Biochemist: The target is UPF0235 protein G4O13_00445 from Chloroflexota, and the binder is a nanobody, with each chain numbered sequentially.

Target: MSQKKATIQVHVQPGARSNELSWLEDGILRVKVTAPPRKGRANQALVALMAEVLGVPKSAVQIIRGTTGRRKLLAIQGLDSGELKKRLSVVEAGK

Starting nanobody: QVQLQESGGGLVQAGGSLRVSCAASGRTSSIKVMAWFRQAPGKEREFLAAMSSVRMTNYGDSVRGRFTISRDYAKNSVDLQLDGLRPEDTAVYYCAASRSYLGVRSVSDYDYWGQGTQVTVSS

Predicted complex (target, then binder):
């Protein structure tokens, strides 16, 4: 059976007062997490939040590029790009 | 497990403004989305606005630009500012809450409901 997969570019802001999602330009999703700006903790929080918002298991969310930087590429197993966009349709554009 | 209490309804003249508030109590950490709906007599419940715990917002088409959803973090409440009110805005305004980020516009997306607050707009 073929496996559905989508990717999304994110900009992670650790140490925020609250979790938050907003669209930046060019389809980049800004993700604020409350986890501290230590390597590993912010990534774990990012994966957990994205899994919860998208309704997929944590294991379906993988950081495939940019593990040490704020700009990251995520792979989401079990969704195609249309389904990914639909599940994020409640995210308002940031200004 | 979660109780929702609306307040702030009342009688207002056309063109006026009103602010309705929804306070959540109980196991509020499970709430991912809070929303406002309204129901006029003889009509189906209509989605107005939603705000998630990650500050995502969504507005119904009929109220875009007139109503503004906001969150009061100190009170753990979600408010709806109703501006430019018209007699057709007369309805019972309901607060709703969901344990899921998925789906925000449908009545069936919500797990908890308040009893509603009446808003009446006179000409």
């Amino acid at each position: 059976m073929s496996q559905k997969k989508a990717t999304i570019q994110v900009h992670v802001q650790p140490g925020a007062r609250s979790n938050e999602l907003s669209w930046l330009e060019d389809g980049i999703l800004r993700v604020k997490v409350t986890a501290p700006p230590r390597k590993g903790r912010a990534n774990q929080a990012l994966v957990a939040l994205m899994a919860e918002v998208l309704g997929v298991p944590k294991s379906a969310v993988q950081i495939i590029r940019g593990t040490t930087g704020r700009r990251k590429l995520l792979a989401i197993q079990g969704l195609d790009s249309g389904e990914l966009k639909k599940r994020l349709s409640v995210v308002e554009a940031g200004k | 497990q979660v109780q929702l209490q609306e307040s702030g309804g009342g009688l207002v003249q056309a063109g006026g403004s009103l602010r309705v508030s929804c306070a959540a109590s109980g196991r509020t950490s499970s709430i991912k989305v809070m929303a406002w709906f309204r129901q006029a007599p003889g009509k189906e419940r209509e989605f107005l606005a939603a705000m998630s715990s990650v500050r995502m917002t969504n507005y119904g088409d009929s109220v875009r630009g007139r109503f503004t959803i906001s969150r009061d973090y100190a009170k753990n409440s979600v408010d709806l500012q109703l501006d430019g009110l018209r007699p057709e805005d007369t309805a019972v305004y309901y607060c709703a809450a969901s344990r899921s980020y998925l789906g925000v516009r449908s009545v069936s997306d919500y797990d908890y409901w308040g009893q509603g607050t009446q808003v009446t707009v006179s000409s």

Structural biologist: All structures and outcomes here are model predictions, untested by experiment.

Biochemist: The first mutant is K32P, in the nanobody's CDR1, where the lysine forms a salt bridge with the target's E52. What happens?

Structural biologist: Predicted binding is reduced, and the model finds no reliable placement for the mutant. Proline removes the positive charge and restricts the backbone, and either could be responsible.

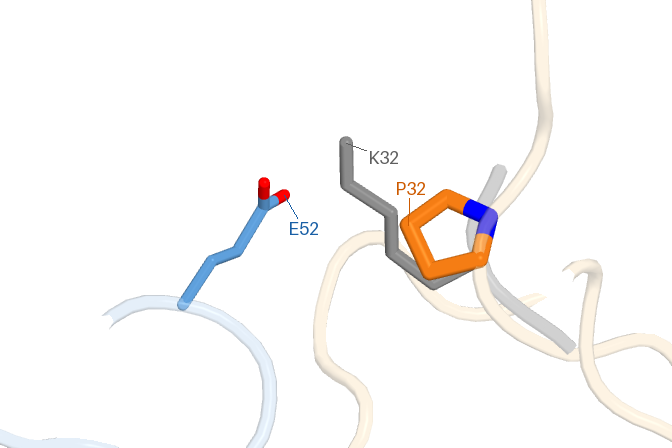
K32P beside the target's E52, with the old side chain in gray, the new one in orange and target residues in blue. Each close-up shows one of several predicted models, with close polar atoms joined by dashes; some don't hold up in repeat predictions, and the text doesn't count them.

Biochemist: And if the same lysine becomes serine, K32S?

Structural biologist: That is disfavored by the calculation, again with an uncertain pose. Serine lacks proline's backbone constraint, so the shared loss of a long, positive side chain opposite the target's E52 is the likelier explanation.

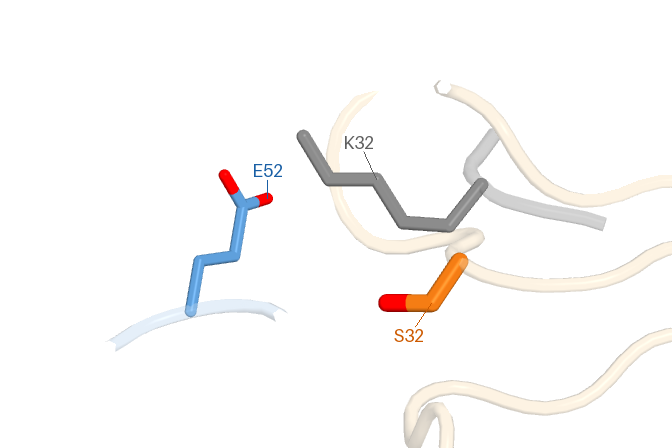
K32S and the target's E52.

Biochemist: In CDR3, Y101 rests against the target's E52 and V53, and L102 against its R87. What about Y101K with L102R?

Structural biologist: Predicted affinity is lower, and no dependable complex emerges. Losing the ring may matter, as may putting arginine near the target's positive R87, but the pair can't be separated.

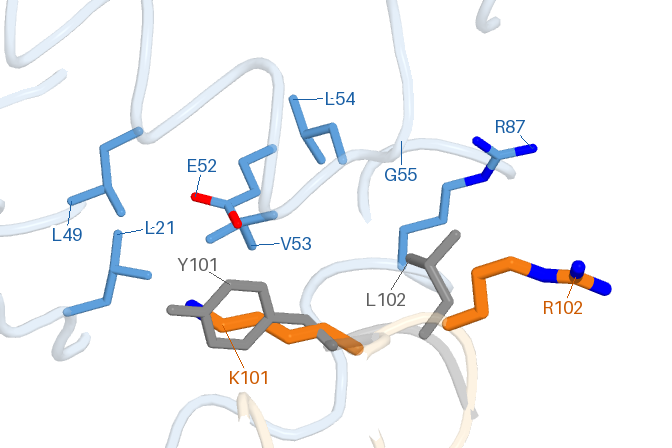
Y101K and L102R overlaid on the parent's pose, with target residues including E52, V53 and R87.

Biochemist: Does Y101I alone change anything at that E52 and V53 patch of the target?

Structural biologist: It is inferior by the score, with no trustworthy binding geometry. Isoleucine is hydrophobic but shorter and branched, which suggests the patch needs tyrosine's reach or flat face.

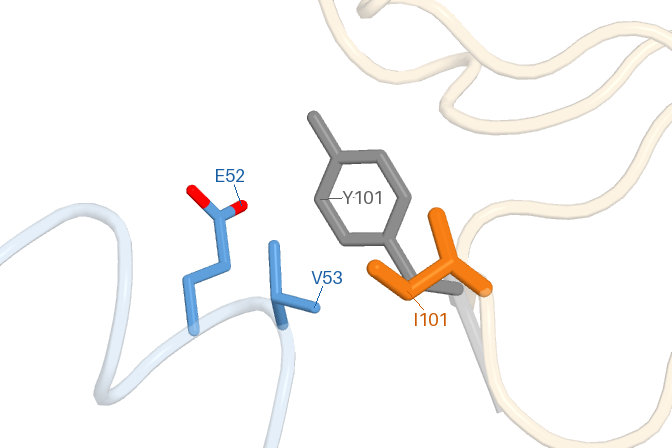
Y101I overlaid on the parent's pose, with the target's E52 and V53.

Biochemist: M56 in CDR2 touches the target's L21, V90 and V91, while R105 in CDR3 has no consistent contact. How does M56L with R105K fare?

Structural biologist: The pair is predicted to be deleterious, and its pose is unresolved. Branched leucine might fit less easily than flexible methionine, though an indirect effect of R105K is also possible.

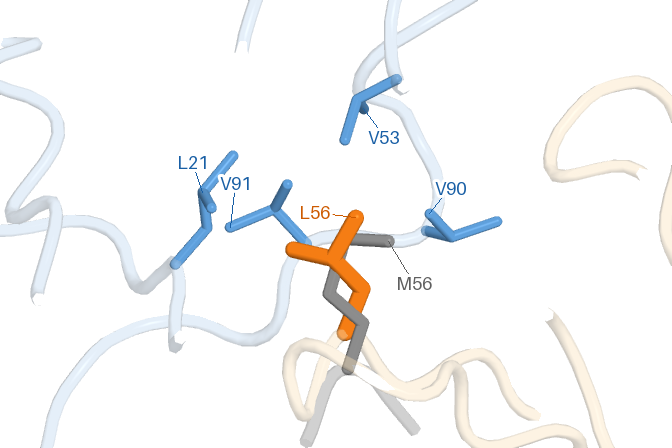
M56L among the target's L21, V53, V90 and V91.

Biochemist: Next is N58P with L102M. N58, in CDR2, only grazes the target's S89, V90 and E92, and L102 leans on its R87.

Structural biologist: The calculation disfavors this mutant and can't place it with confidence. Proline could distort CDR2, or methionine could fit less well than leucine.

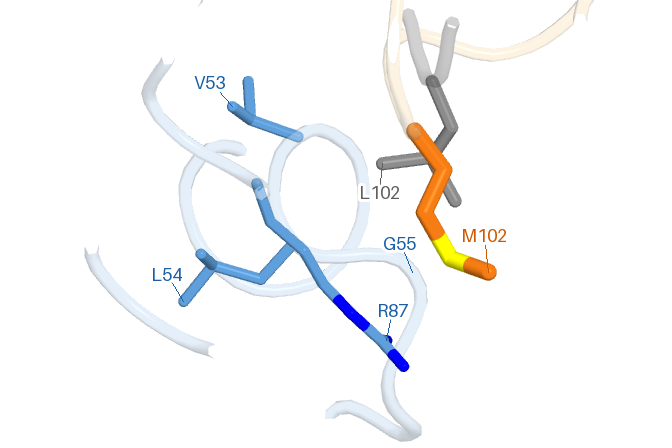
L102M near the target's V53, L54, G55 and R87.

Biochemist: What about Y101E with L102T, replacing the side chains against the target's E52, V53 and R87?

Structural biologist: Predicted binding is reduced, with no clear pose. Both mutations give up nonpolar surface, and the new glutamate may be repelled by the target's E52.

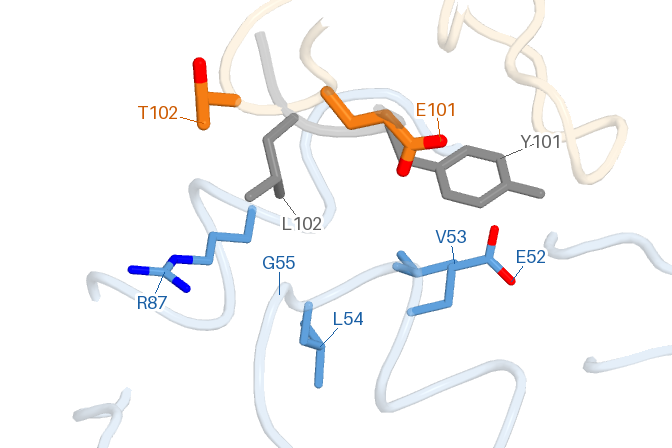
Y101E and L102T with target residues including E52, V53 and R87.

Biochemist: V54 in CDR2 lies against the target's N19, E20 and L21, and forms a main-chain hydrogen bond with L21. What does V54I do?

Structural biologist: It is predicted to be neutral, so valine stays. Isoleucine still touches the target's N19 and L21, but the E20 contact and the hydrogen bond no longer appear. Its extra carbon seems to bring no net gain.

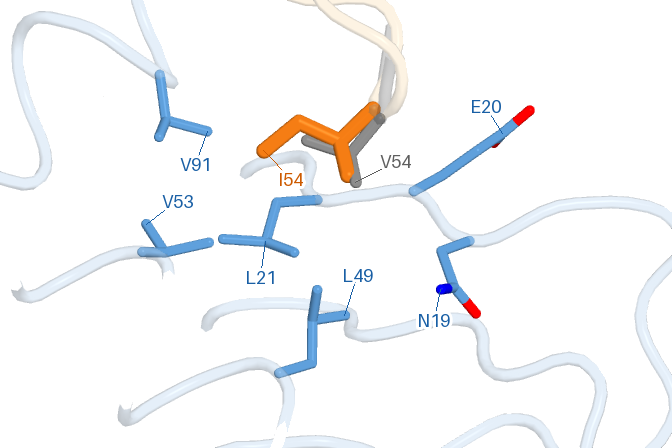
V54I with target residues including N19, E20 and L21.

Biochemist: And M56N, at the methionine beside the target's L21, V90 and V91?

Structural biologist: Predicted affinity is lower, and the placement is unreliable. An amide may be a poor match for those nonpolar side chains, though without a pose that is tentative.

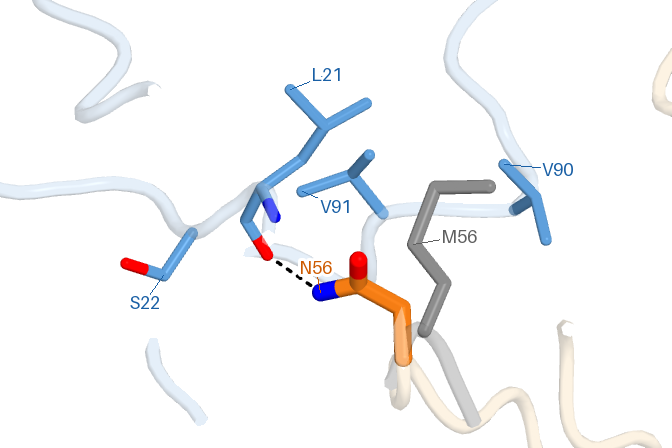
M56N near the target's L21, S22, V90 and V91.

Biochemist: What does K32R do to the lysine's salt bridge with the target's E52?

Structural biologist: Predicted binding is improved, and this mutant becomes the parent. Arginine keeps the salt bridge and also lies against E52, while the nanobody's T57 gains a main-chain hydrogen bond with the target's V90. The broad guanidinium group probably engages the glutamate more fully than lysine's amine does.

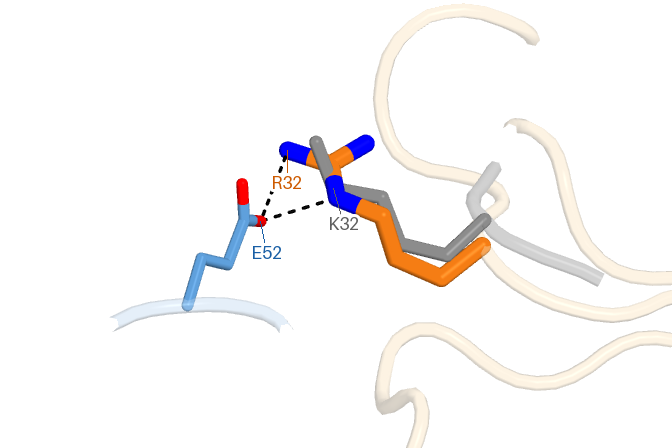
K32R and the target's E52.

Biochemist: On that parent, consider R55P with Y101D. R55, in CDR2, touches the target's E20 and forms a salt bridge with it, and Y101 covers its E52 and V53.

Structural biologist: Predicted affinity is much lower, with no credible pose. The pair removes a positive charge near one target glutamate and adds a negative charge near another, so electrostatics may be to blame, along with the lost ring.

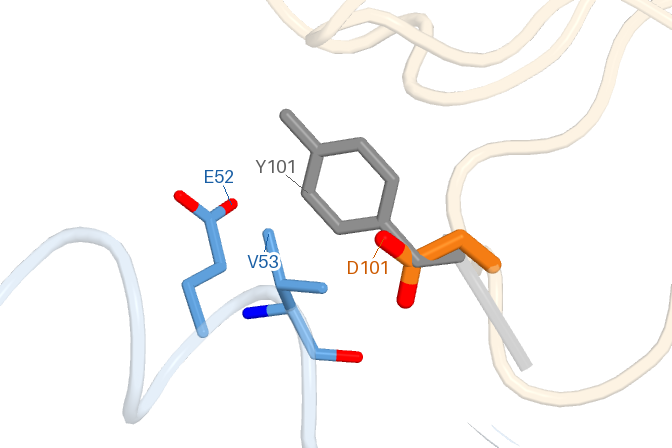
Y101D overlaid on the parent's pose, with the target's E52 and V53.

Biochemist: In this parent N58 sits against the target's V90. How about N58F?

Structural biologist: It is inferior by the score. Phenylalanine still touches V90, but the nanobody's T57 loses its hydrogen bond to that residue. The bulky ring may nudge the two backbones out of alignment.

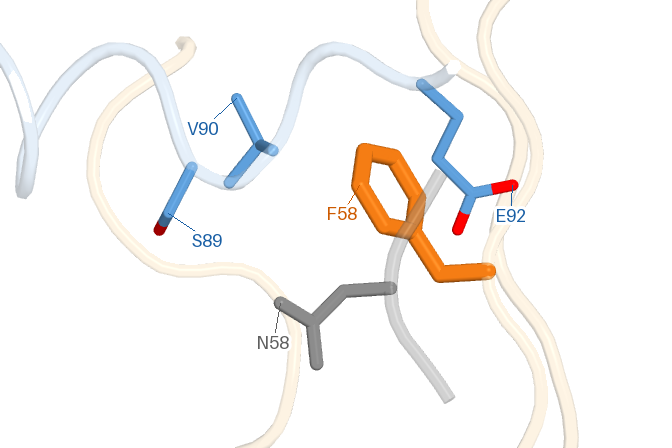
N58F with the target's S89, V90 and E92.

Biochemist: Next come R55K and M56S together. R55 pairs with the target's E20, and M56 now contacts its L21, V53, V90 and V91.

Structural biologist: Predicted binding is greatly improved, making this the new parent. K55 touches the target's E20, though without a salt bridge in this model. S56 donates a hydrogen bond to the target's V90 backbone and touches V91, and the nanobody's Y101 now reaches V90 too. Meanwhile, T57 and N58 lose their interactions with the target's V90, and L102 loses a contact with its G55. A small hydroxyl side chain may let the interface settle differently, but neither mutation can take the credit alone.

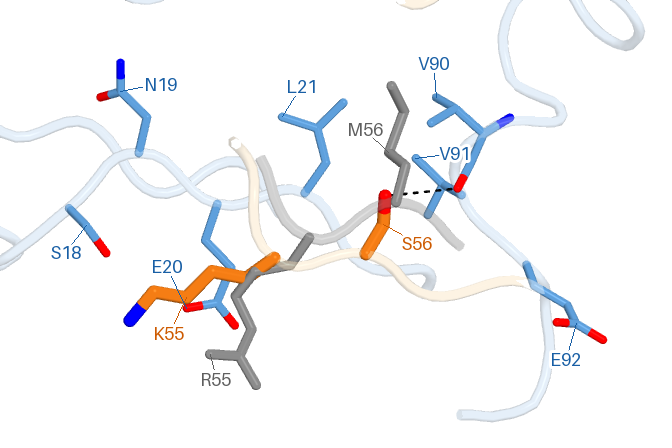
R55K and M56S with target residues including E20, L21, V90 and V91.

Biochemist: With Y101 now spanning the target's E52, V53 and V90, what does Y101R give?

Structural biologist: The calculation strongly disfavors it and yields no convincing complex. Arginine could in principle pair with E52, but it probably can't replace a ring against the two valines.

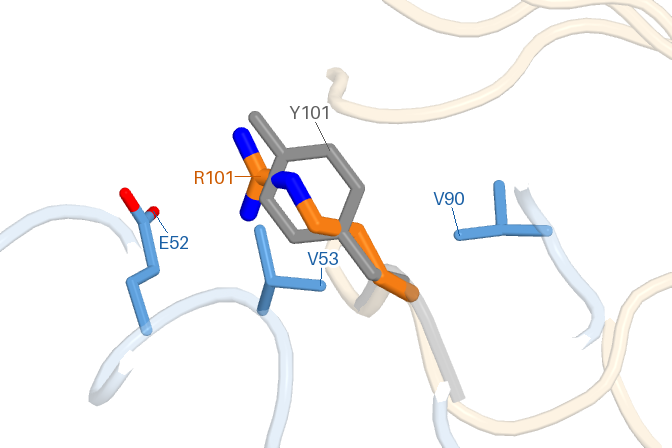
Y101R overlaid on the parent's pose, with the target's E52, V53 and V90.

Biochemist: N58 now hydrogen-bonds to the backbone of the target's S89 and touches its E92. What about N58S?

Structural biologist: That is predicted to be deleterious. Serine merely brushes S89 and E92, and the hydrogen bond is gone, presumably because the side chain is too short.

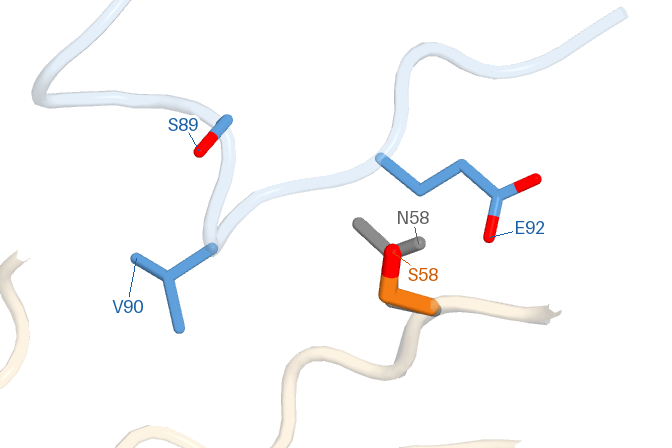
N58S with the target's S89, V90 and E92.

Biochemist: Take R32K with S100R. R32 lies against the target's E52 in a salt bridge, and S100, in CDR3, has no persistent contact.

Structural biologist: This mutant is far inferior by the score. K32 keeps the salt bridge but not the additional contact, R100 finds no steady partner, and Y101 loses the target's V90. That fits the earlier preference for arginine at position 32, although S100R may also disturb CDR3.

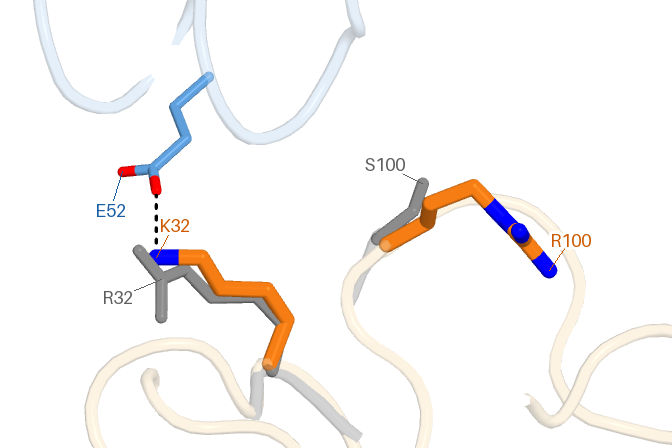
R32K and S100R with the target's E52.

Biochemist: And R32K, again opposite the target's E52, combined with S52N? The nanobody's S52, in CDR2, only skims the target's V90.

Structural biologist: Predicted binding is sharply reduced, and the pose is uncertain. Losing arginine probably contributes, so the effect of asparagine itself is unclear.

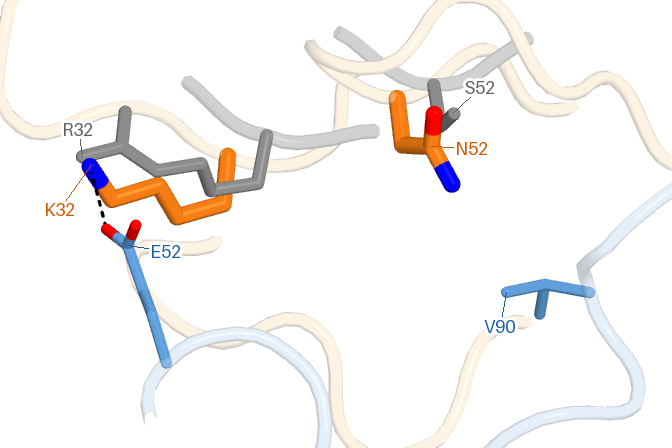
R32K and S52N with the target's E52 and V90.

Biochemist: What about S52H with S56R? S52 lies at the edge of the target's V90, while S56 bonds to that residue's backbone and touches V91.

Structural biologist: Predicted affinity drops steeply, with no reliable placement. Two large side chains replace serines near the same target valine, so crowding is plausible, as is loss of the hydroxyl's hydrogen bond.

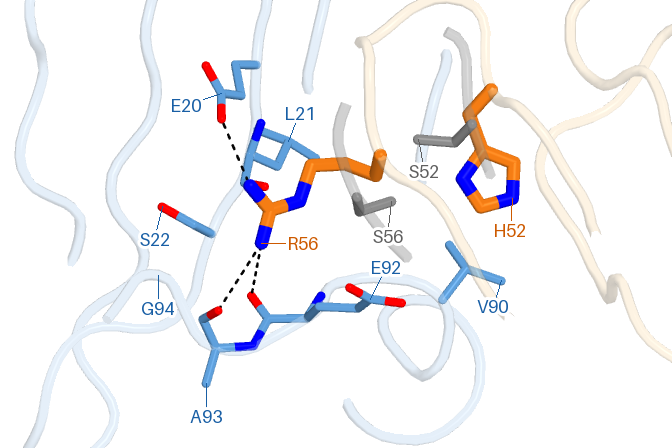
S52H and S56R with target residues including L21, V90 and E92.

Biochemist: Now V54L with Y59N, both in CDR2. V54 touches the target's N19, E20 and L21 and pairs with L21's backbone, while Y59 has a backbone hydrogen bond to the target's E92.

Structural biologist: The pair is favored by the calculation and is carried forward. L54 keeps valine's interactions and also reaches the target's L49. N59 hydrogen-bonds to the target's E92, and T57 gains a main-chain hydrogen bond with it. Leucine branches farther from the backbone than valine or isoleucine, which may explain its reach, but the gain could come from either mutation.

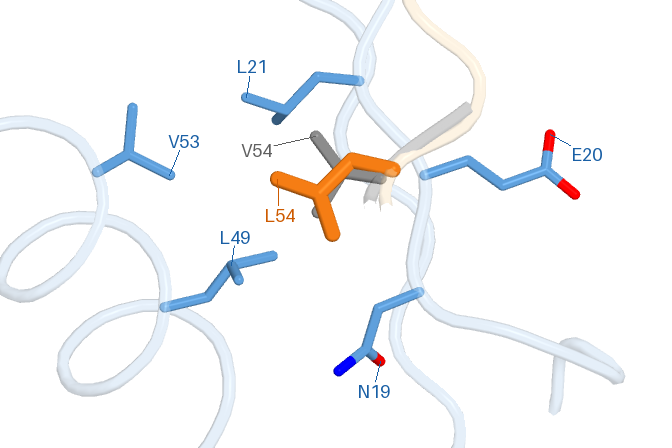
V54L with the target's N19, E20, L21, L49 and V53.

Biochemist: Which design comes out best overall?

Structural biologist: That last mutant, carrying K32R, V54L, R55K, M56S and Y59N. Its predicted binding is greatly improved over the start, and its interface is modelled with confidence.

Final nanobody: QVQLQESGGGLVQAGGSLRVSCAASGRTSSIRVMAWFRQAPGKEREFLAAMSSLKSTNNGDSVRGRFTISRDYAKNSVDLQLDGLRPEDTAVYYCAASRSYLGVRSVSDYDYWGQGTQVTVSS

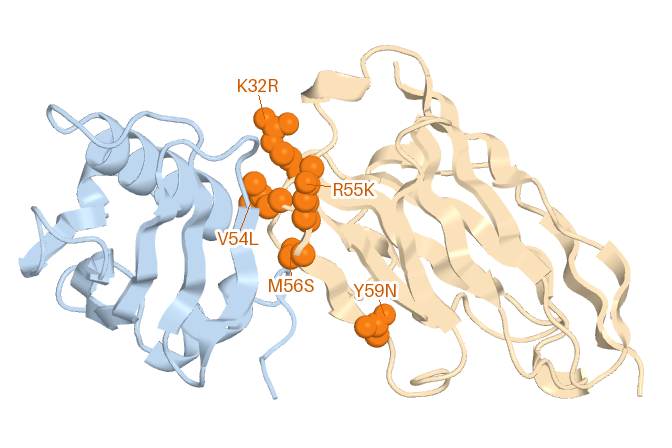
The whole final complex, with the target in pale blue, the nanobody in pale orange and side chains that differ from the start as orange spheres.

Biochemist: So what does this target want from a binder?

Structural biologist: The predictions favor positive side chains facing its two glutamates: arginine at nanobody position 32 for E52, and lysine at 55, which forms a salt bridge with E20 in the final model. Position 54 suits an aliphatic residue, with leucine reaching the target's L49 while pairing with L21's backbone. The rest of that CDR2 stretch favors compact polar residues, with S56, T57, N58 and N59 hydrogen-bonding along the target's S89 to E92. The support for K55, L54, S56 and N59 comes from paired mutations.

In CDR3, the predictions favor tyrosine at 101 over the target's E52, V53 and V90. Beside it, the nanobody's L102 meets the target's L54 and R87, and V104 meets its V90. They argue against removing the charge at 32, replacing the ring at 101 with an aliphatic or charged side chain, swapping asparagine at 58 for phenylalanine or serine, and putting large residues at 52 and 56 together.